The surface this binder covers is a short helical stretch and the loops around it, where exposed hydrophobic side chains lie among arginines and acidic residues. It belongs to our target, a RES family NAD+ phosphorylase from Chitinophaga sp. XS-30.

Target sequence: MDYLKMTITMNLKLHQLSTREYSADPTGFAARFVTGRWHDIGDRCIYTCLRRSQCLIEFSRGGYHFDQELHDMVFTIFDVPGGSLREFAESELPPEWRTWPRPEAARAFGSRILKAADTLVVSFPSAVFPDERIYLINPRHDLIRSVRIMGVENLDTSLYI

Starting minibinder, 93 residues: MDLLEAYNDLKKLYDEMVENRDNIDDEEALSFISSLRTLILLFIKKSPKIKDFYEKHKKYLYSKDAEILKEWFIKNAESIKEVMEDIYKEIIS

Folding the sequences together gives this model.
Amino acid sequence: MDYLKMTITMNLKLHQLSTREYSADPTGFAARFVTGRWHDIGDRCIYTCLRRSQCLIEFSRGGYHFDQELHDMVFTIFDVPGGSLREFAESELPPEWRTWPRPEAARAFGSRILKAADTLVVSFPSAVFPDERIYLINPRHDLIRSVRIMGVENLDTSLYI
Amino acid sequence: MDLLEAYNDLKKLYDEMVENRDNIDDEEALSFISSLRTLILLFIKKSPKIKDFYEKHKKYLYSKDAEILKEWFIKNAESIKEVMEDIYKEIIS
Repeated sequence: MDYLKMTITMNLKLHQLSTREYSADPTGFAARFVTGRWHDIGDRCIYTCLRRSQCLIEFSRGGYHFDQELHDMVFTIFDVPGGSLREFAESELPPEWRTWPRPEAARAFGSRILKAADTLVVSFPSAVFPDERIYLINPRHDLIRSVRIMGVENLDTSLYI
Repeated sequence: MDLLEAYNDLKKLYDEMVENRDNIDDEEALSFISSLRTLILLFIKKSPKIKDFYEKHKKYLYSKDAEILKEWFIKNAESIKEVMEDIYKEIIS
């Protein structure tokens, strides 16, 4: 088995936490209206984690994750080609990328990467658990057409048992 | 979502914050409170103890002020551990 065959067959299962209104949307349009650690207003991207529960640590304070809206929170599960991925090491990142409030330098860095669209997915260390990673799907990349939505799941599954 | 995995992530962060209580990162405090609030809300109707913790600490559970949350965490570390144990009991029941 050659290297190219192994690389092509490796897919990522990535999880987004959002309100239902913004679920199951591979265009990343919701990101355009806010800033994040790695994107600016107007950028399209989808913040994801390898594990559903990791999303609570990584993204819950930036979403609509308050008591009145818990029932409206969902995971979108993306099946994503893994062969177009750029993982940034901490040494490649702007100084103080991990701070709060989120620094302009990290936002500008991520925005430039997203605009260049060299890969379908870019990955950064987590600001909370630096030995873990977050993954941004970039809808500007041509391979977005190969991204599939495998499902949408309620955060509070007790309502559906 | 794997609720035990979610609890384990919260516990990992709790343990790190306790160990480094003199130097808790803003990002850690903010992520901790959001994750703790979420797990509390998932079980608030099933446990009077979780509900009592929620009502007593509601102001902090919804705070976005990292310094206030760090001070609260340090003062209330044992009570926070107890509600986390109550959440764990609900998860495995």

Every structure and binding outcome here is a computed prediction, with no experiment behind it. Each variant is compared with the parent, the best design so far. Substituted residues always belong to the binder, and the partners they touch to the target.

Q: In the starting design, Met1 rests against target residues including Leu56 and Phe75, while Glu27 forms salt bridges with target Arg37 and Arg61. Does p.Met1Ser/p.Glu27Ile do anything to binding at all?

A: Yes, it greatly weakens predicted binding. The variant cannot be placed reliably on the target, so contacts cannot tell us which substitution is responsible.

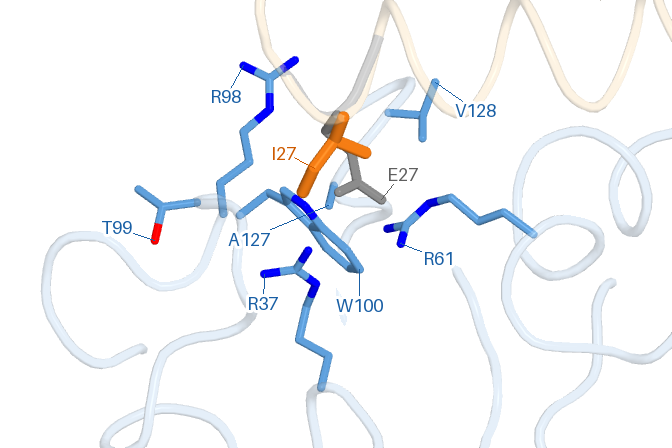
The p.Glu27Ile substitution, overlaid on the parent's pose near target Arg37, Arg61 and Trp100, with the old side chain gray, the new one orange and target residues blue. Here and below, any dashes link polar atoms that lie close in one sampled model; the text follows the consensus of the predictions, so the two can differ.

Q: Thr38 touches target Leu56, and Lys64 has no lasting partner. Does p.Thr38Ile/p.Lys64Asp bring about stronger binding than the parent's?

A: Yes, stronger binding is predicted, and both substitutions carry forward. Ile38 reaches Leu70 as well as Leu56, while Asp64 stays unengaged. A hydrophobic side chain probably suits these leucines better than a hydroxyl, though neither change is tested alone.

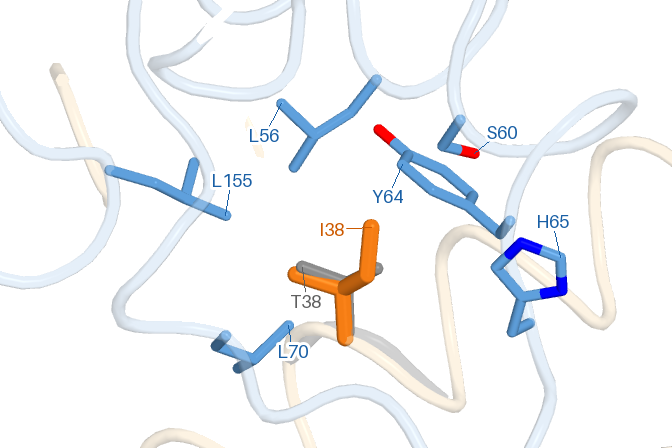
The p.Thr38Ile substitution beside target Leu56, Leu70 and Leu155.

Q: Ser31 hydrogen-bonds to the backbone of target Ile57, and Ser34, a turn along helix 2, to Ser60. How would you describe the impact of p.Ser31Ala/p.Ser34Gly?

A: Positive, by prediction, and this becomes the parent. Ala31 nestles against Ile57 and Val128, and the Gly34 backbone bonds to Ser60. Binder Ser35 and Arg37 also gain hydrogen bonds with Ser60, suggesting that smaller side chains let the helix settle closer.

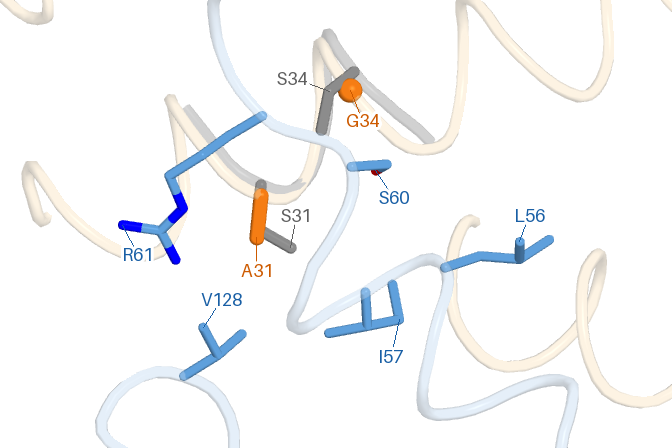
The p.Ser31Ala/p.Ser34Gly pair facing target Ile57, Ser60 and Val128.

Q: Glu27 still pairs with target Arg37 and Arg61, while Tyr88 makes no stable contact. What is your best estimate: does p.Glu27Val/p.Tyr88Lys strengthen, weaken or preserve binding?

A: Preserves it, by the computed estimate, so the parent stays. Val27 touches Trp100, Ala127 and Val128, and Lys88 finds no partner. Nonpolar contact may offset the lost salt bridges.

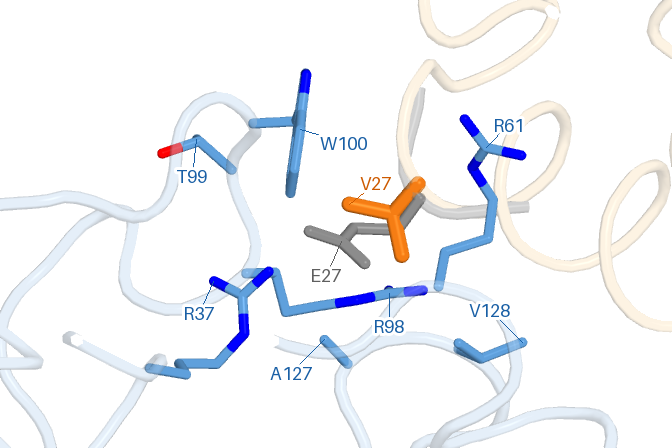
The p.Glu27Val substitution among target Arg37, Arg61, Trp100 and Val128.

Q: Glu28 grazes target Val128, and binder Arg37 bonds to the backbone of Ser60. Does p.Glu28Arg/p.Arg37Gln affect binding at all?

A: Not really, the prediction is neutral. Arg28 bonds to the Val128 backbone but approaches the positive Arg98, effects that may cancel. Gln37 lies against Phe66.

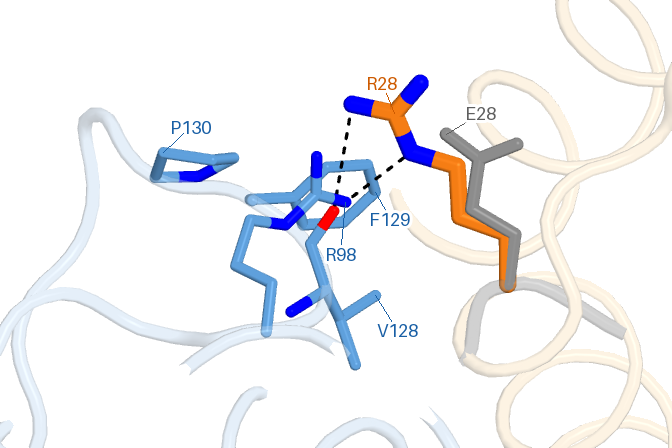
The p.Glu28Arg substitution near target Arg98 and Val128.

Q: Glu5 has polar links to target Arg51 and Ser53, while Leu42 meets Leu70 and Asp156. Does p.Glu5Leu/p.Leu42Phe bind more strongly than the parent?

A: No, modelled binding matches the parent's. Phe42 adds contact with Leu155, Leu159 and Tyr160, perhaps repaying the salt bridge and hydrogen bond that Leu5 cannot make.

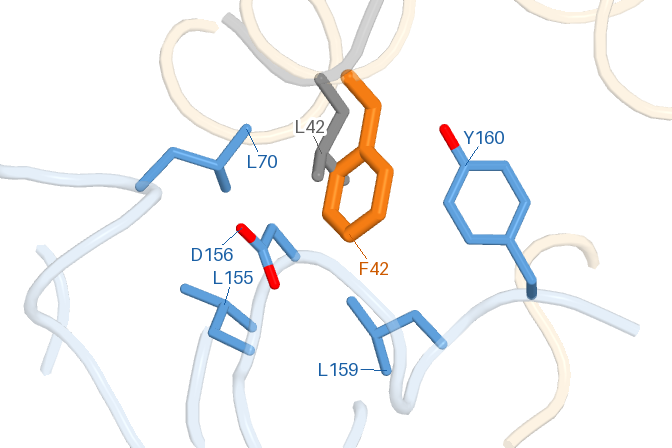
The p.Leu42Phe substitution beside target Leu70, Leu159 and Tyr160.

Q: Leu13 lies on target Val128 and Phe129, and Ala31 on Ile57 and Val128. What impact would you expect from p.Leu13Gln/p.Ala31Gly?

A: Strongly negative, according to the prediction. Gln13 bonds to the Val128 backbone, and Gly31 only skims the surface. One hydrogen bond is probably a poor exchange for covering this hydrophobic patch.

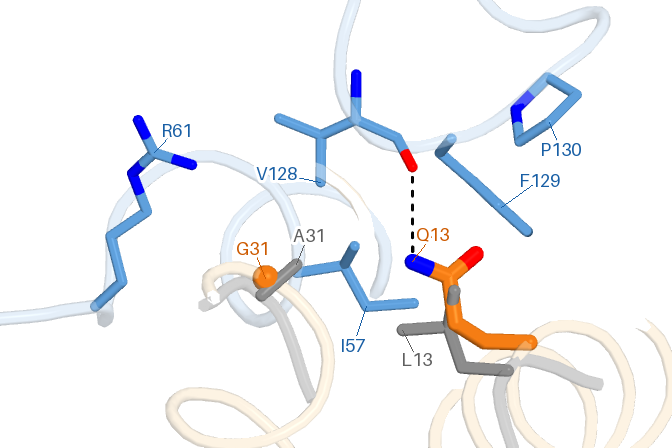
The p.Leu13Gln/p.Ala31Gly pair facing target Ile57, Val128 and Phe129.

Q: Met1 now touches target Ile161, and Asp2 forms a salt bridge with Arg52. Would you estimate that p.Met1Ser/p.Asp2Ala strengthens, weakens or preserves binding?

A: Preserves it, as computed. Ser1 makes only glancing contact, while Ala2 forms a backbone hydrogen bond with Leu159. The salt bridge appears replaceable.

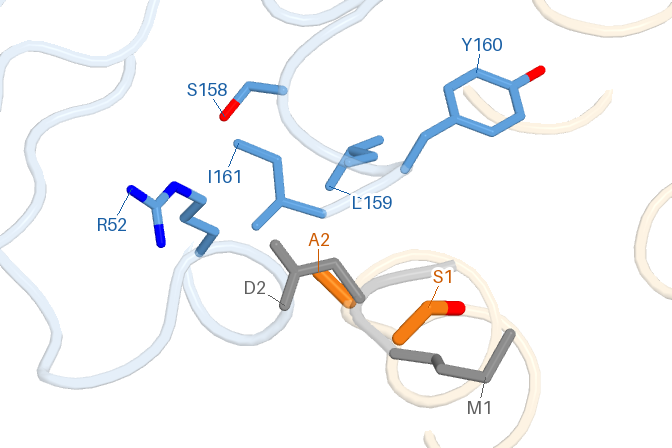
The p.Met1Ser/p.Asp2Ala pair near target Arg52, Leu159 and Ile161.

Q: Leu10 brushes target Ile57, and binder Arg37 holds the Ser60 backbone. Does p.Leu10Trp/p.Arg37Tyr make any difference?

A: Yes, it weakens predicted binding. Trp10 gains no contact, Tyr37 meets Phe66, and binder Lys12 and Glu27 lose contacts with target Phe129, Arg61 and Trp100. The bulky rings may shift the binder's seating.

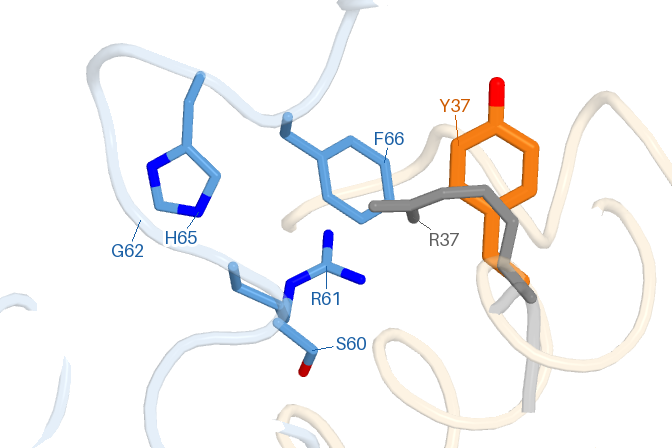
The p.Arg37Tyr substitution beside target Ser60 and Phe66.

Q: Ser35 contacts target Leu56 and Ser60, and Leu41 contacts Gln68 and Leu70. Does p.Ser35Asn/p.Leu41Tyr give stronger binding than the parent's?

A: No, computed binding weakens. Asn35 hydrogen-bonds to Ser60 and the backbones of Leu56 and Ile57, but Tyr41 loses Gln68 and binder Ala31 leaves Ile57. The larger residue at 35 may prop the helices apart.

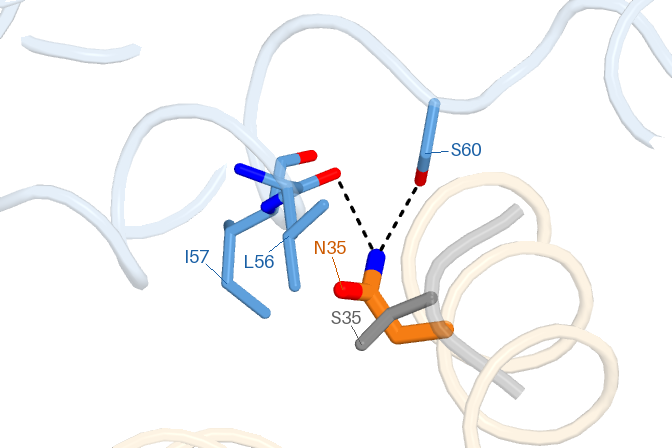
The p.Ser35Asn substitution facing target Leu56, Ile57 and Ser60.

Q: Return to Met1 on target Ile161 and Asp2 on Arg52 and Leu159. How would you describe the effect of p.Met1Lys/p.Asp2Ser?

A: Negligible, the prediction suggests. Lys1 grazes Ile161, and Ser2 keeps Leu159 without the salt bridge, so that charge pair likely contributes little.

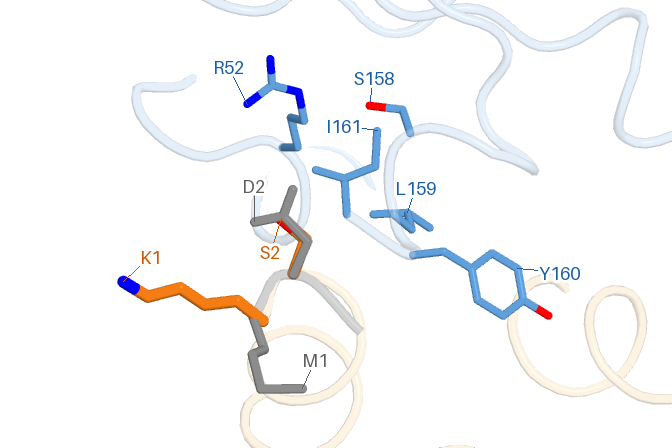
The p.Met1Lys/p.Asp2Ser pair near target Arg52, Leu159 and Ile161.

Q: Leu10 scarcely reaches target Ile57, and Glu27 bridges target Arg37 and Arg61. Your best estimate: does p.Leu10Arg/p.Glu27Leu strengthen, weaken or preserve binding?

A: Weakens it greatly, by the computed estimate. Leu27 finds the same partners as the tolerated valine, while Arg10 presses against Leu56 and Ile57, and binder Ala31 loses Ile57. A charge on this hydrophobic surface is the likelier culprit, although the shape of Leu27 could also matter.

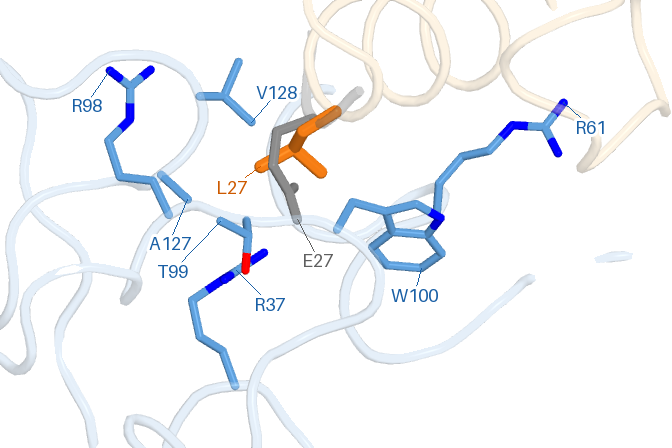
The p.Glu27Leu substitution among target Arg37, Arg61, Trp100 and Val128.

Q: With Met1 against target Ile161 and Leu41 against Gln68 and Leu70, does p.Met1Ile/p.Leu41His change binding at all?

A: Not really, it is modelled as neutral. Ile1 moves to Leu56 and Phe75, and His41 to Asp67. Both positions seem able to exchange partners.

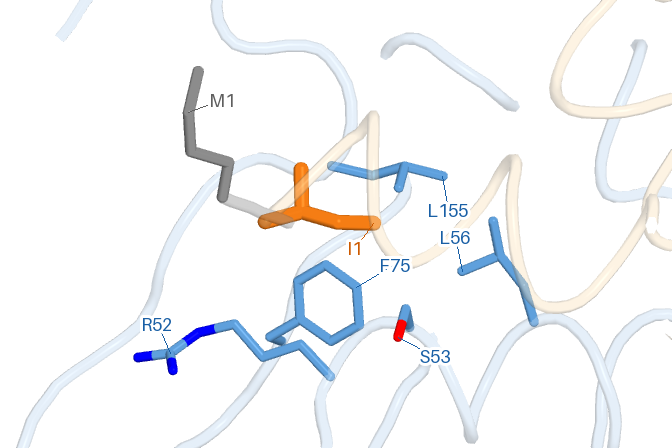
The p.Met1Ile substitution near target Leu56 and Phe75, with the parent overlaid on the variant's pose.

Q: Asp2 pairs with target Arg52, while Leu4 has no regular partner. Does p.Asp2Leu/p.Leu4Val bring stronger binding?

A: No, predicted binding is about level with the parent's. Leu2 lies against Arg52 and Leu159 and makes a backbone hydrogen bond with Ile161, while Val4 remains unengaged. Again, position 2 seems not to need a charge.

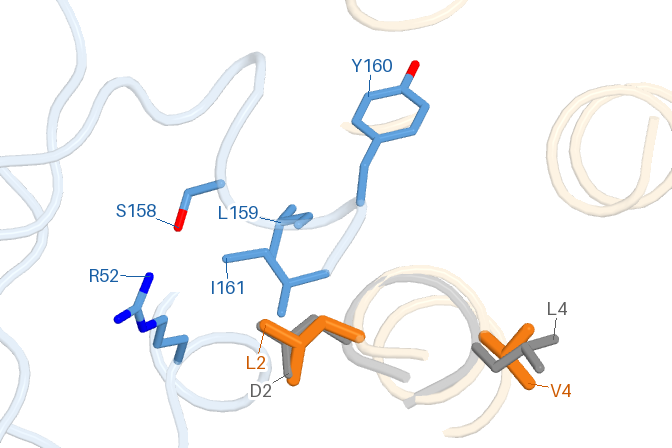
The p.Asp2Leu/p.Leu4Val pair with target Arg52, Leu159 and Ile161.

Q: Leu4 sits outside the interface, and binder Arg37 bonds to target Ser60. How would you rate the impact of p.Leu4Trp/p.Arg37Leu?

A: Most likely negligible, as modelled. Trp4 skims Tyr160 and Ile161, and Leu37 rests on Phe66, which may compensate for the lost hydrogen bond.

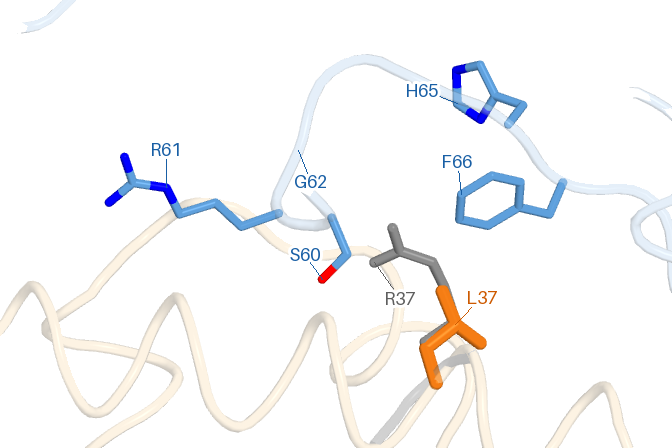
The p.Arg37Leu substitution beside target Ser60 and Phe66.

Q: Leu30 contacts target Arg61 and Trp100, and Leu42 contacts Leu70 and Asp156. Would you expect p.Leu30Val/p.Leu42Ser to strengthen, weaken or preserve binding?

A: Weaken it, by this prediction. Val30 keeps both partners, whereas Ser42 hardly reaches its neighbours. Lost hydrophobic contact at 42 is the more plausible cause.

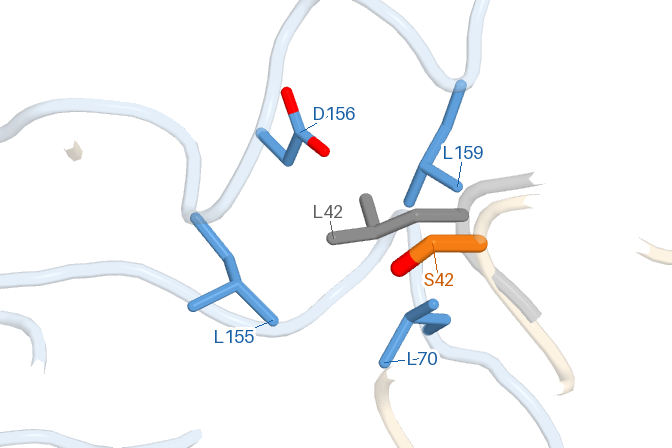
The p.Leu42Ser substitution near target Leu70, Asp156 and Leu159.

Q: Asp9 pairs with target Arg51 and touches Ile57 and Phe129, while Leu13 covers Val128 and Phe129. Does p.Asp9Glu/p.Leu13Arg do anything to binding?

A: Yes, it sharply weakens predicted binding. Glu9 keeps the salt bridge but leaves Phe129, Arg13 loses Val128, and binder Gly34 loses its bond to Ser60. As with glutamine, a polar side chain at 13 probably suits this patch poorly.

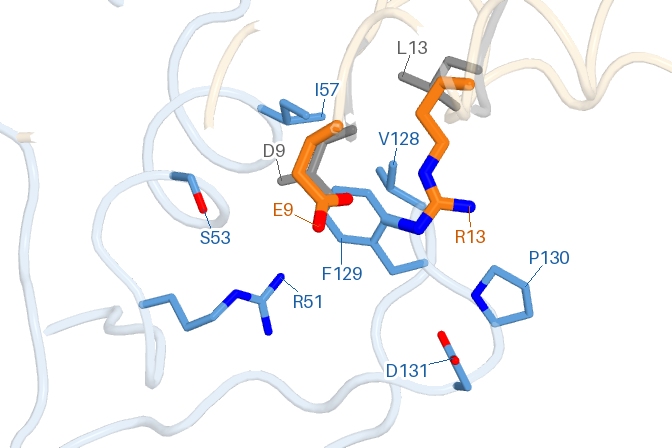
The p.Asp9Glu/p.Leu13Arg pair facing target Arg51, Val128 and Phe129.

The best design overall carries p.Ser31Ala/p.Ser34Gly/p.Thr38Ile/p.Lys64Asp and is predicted to bind far better than the starting design.

Final sequence: MDLLEAYNDLKKLYDEMVENRDNIDDEEALAFIGSLRILILLFIKKSPKIKDFYEKHKKYLYSDDAEILKEWFIKNAESIKEVMEDIYKEIIS

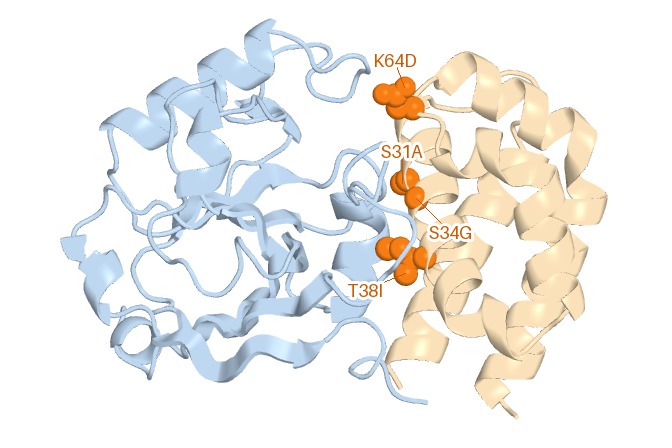
The final complex, with the target pale blue, the binder pale orange and side chains that differ from the start as orange spheres.

What, then, does this target want? Since the substitutions come in pairs, each position's role is an inference. The predictions favor a close-fitting helix 2, with small residues, Ala31, Gly34 and Ser35, against target Leu56, Ile57 and Ser60. They favor hydrophobic side chains at binder positions 38 and 42 around target Leu70, and leucine at 13 over target Val128 and Phe129. The best design also keeps binder Asp9 paired with target Arg51, and binder Leu30 on target Trp100.

Binder positions 1, 2, 4 and 37 accept several chemistries without predicted gain, and 27 accepts glutamate or valine, although the variants with isoleucine or leucine there fare badly. The predictions argue against polar residues at 13 or 42, bulky or charged replacements at 10, and possibly a larger residue at 35. They favor preserving the snug hydrophobic fit over adding hydrogen bonds at its expense.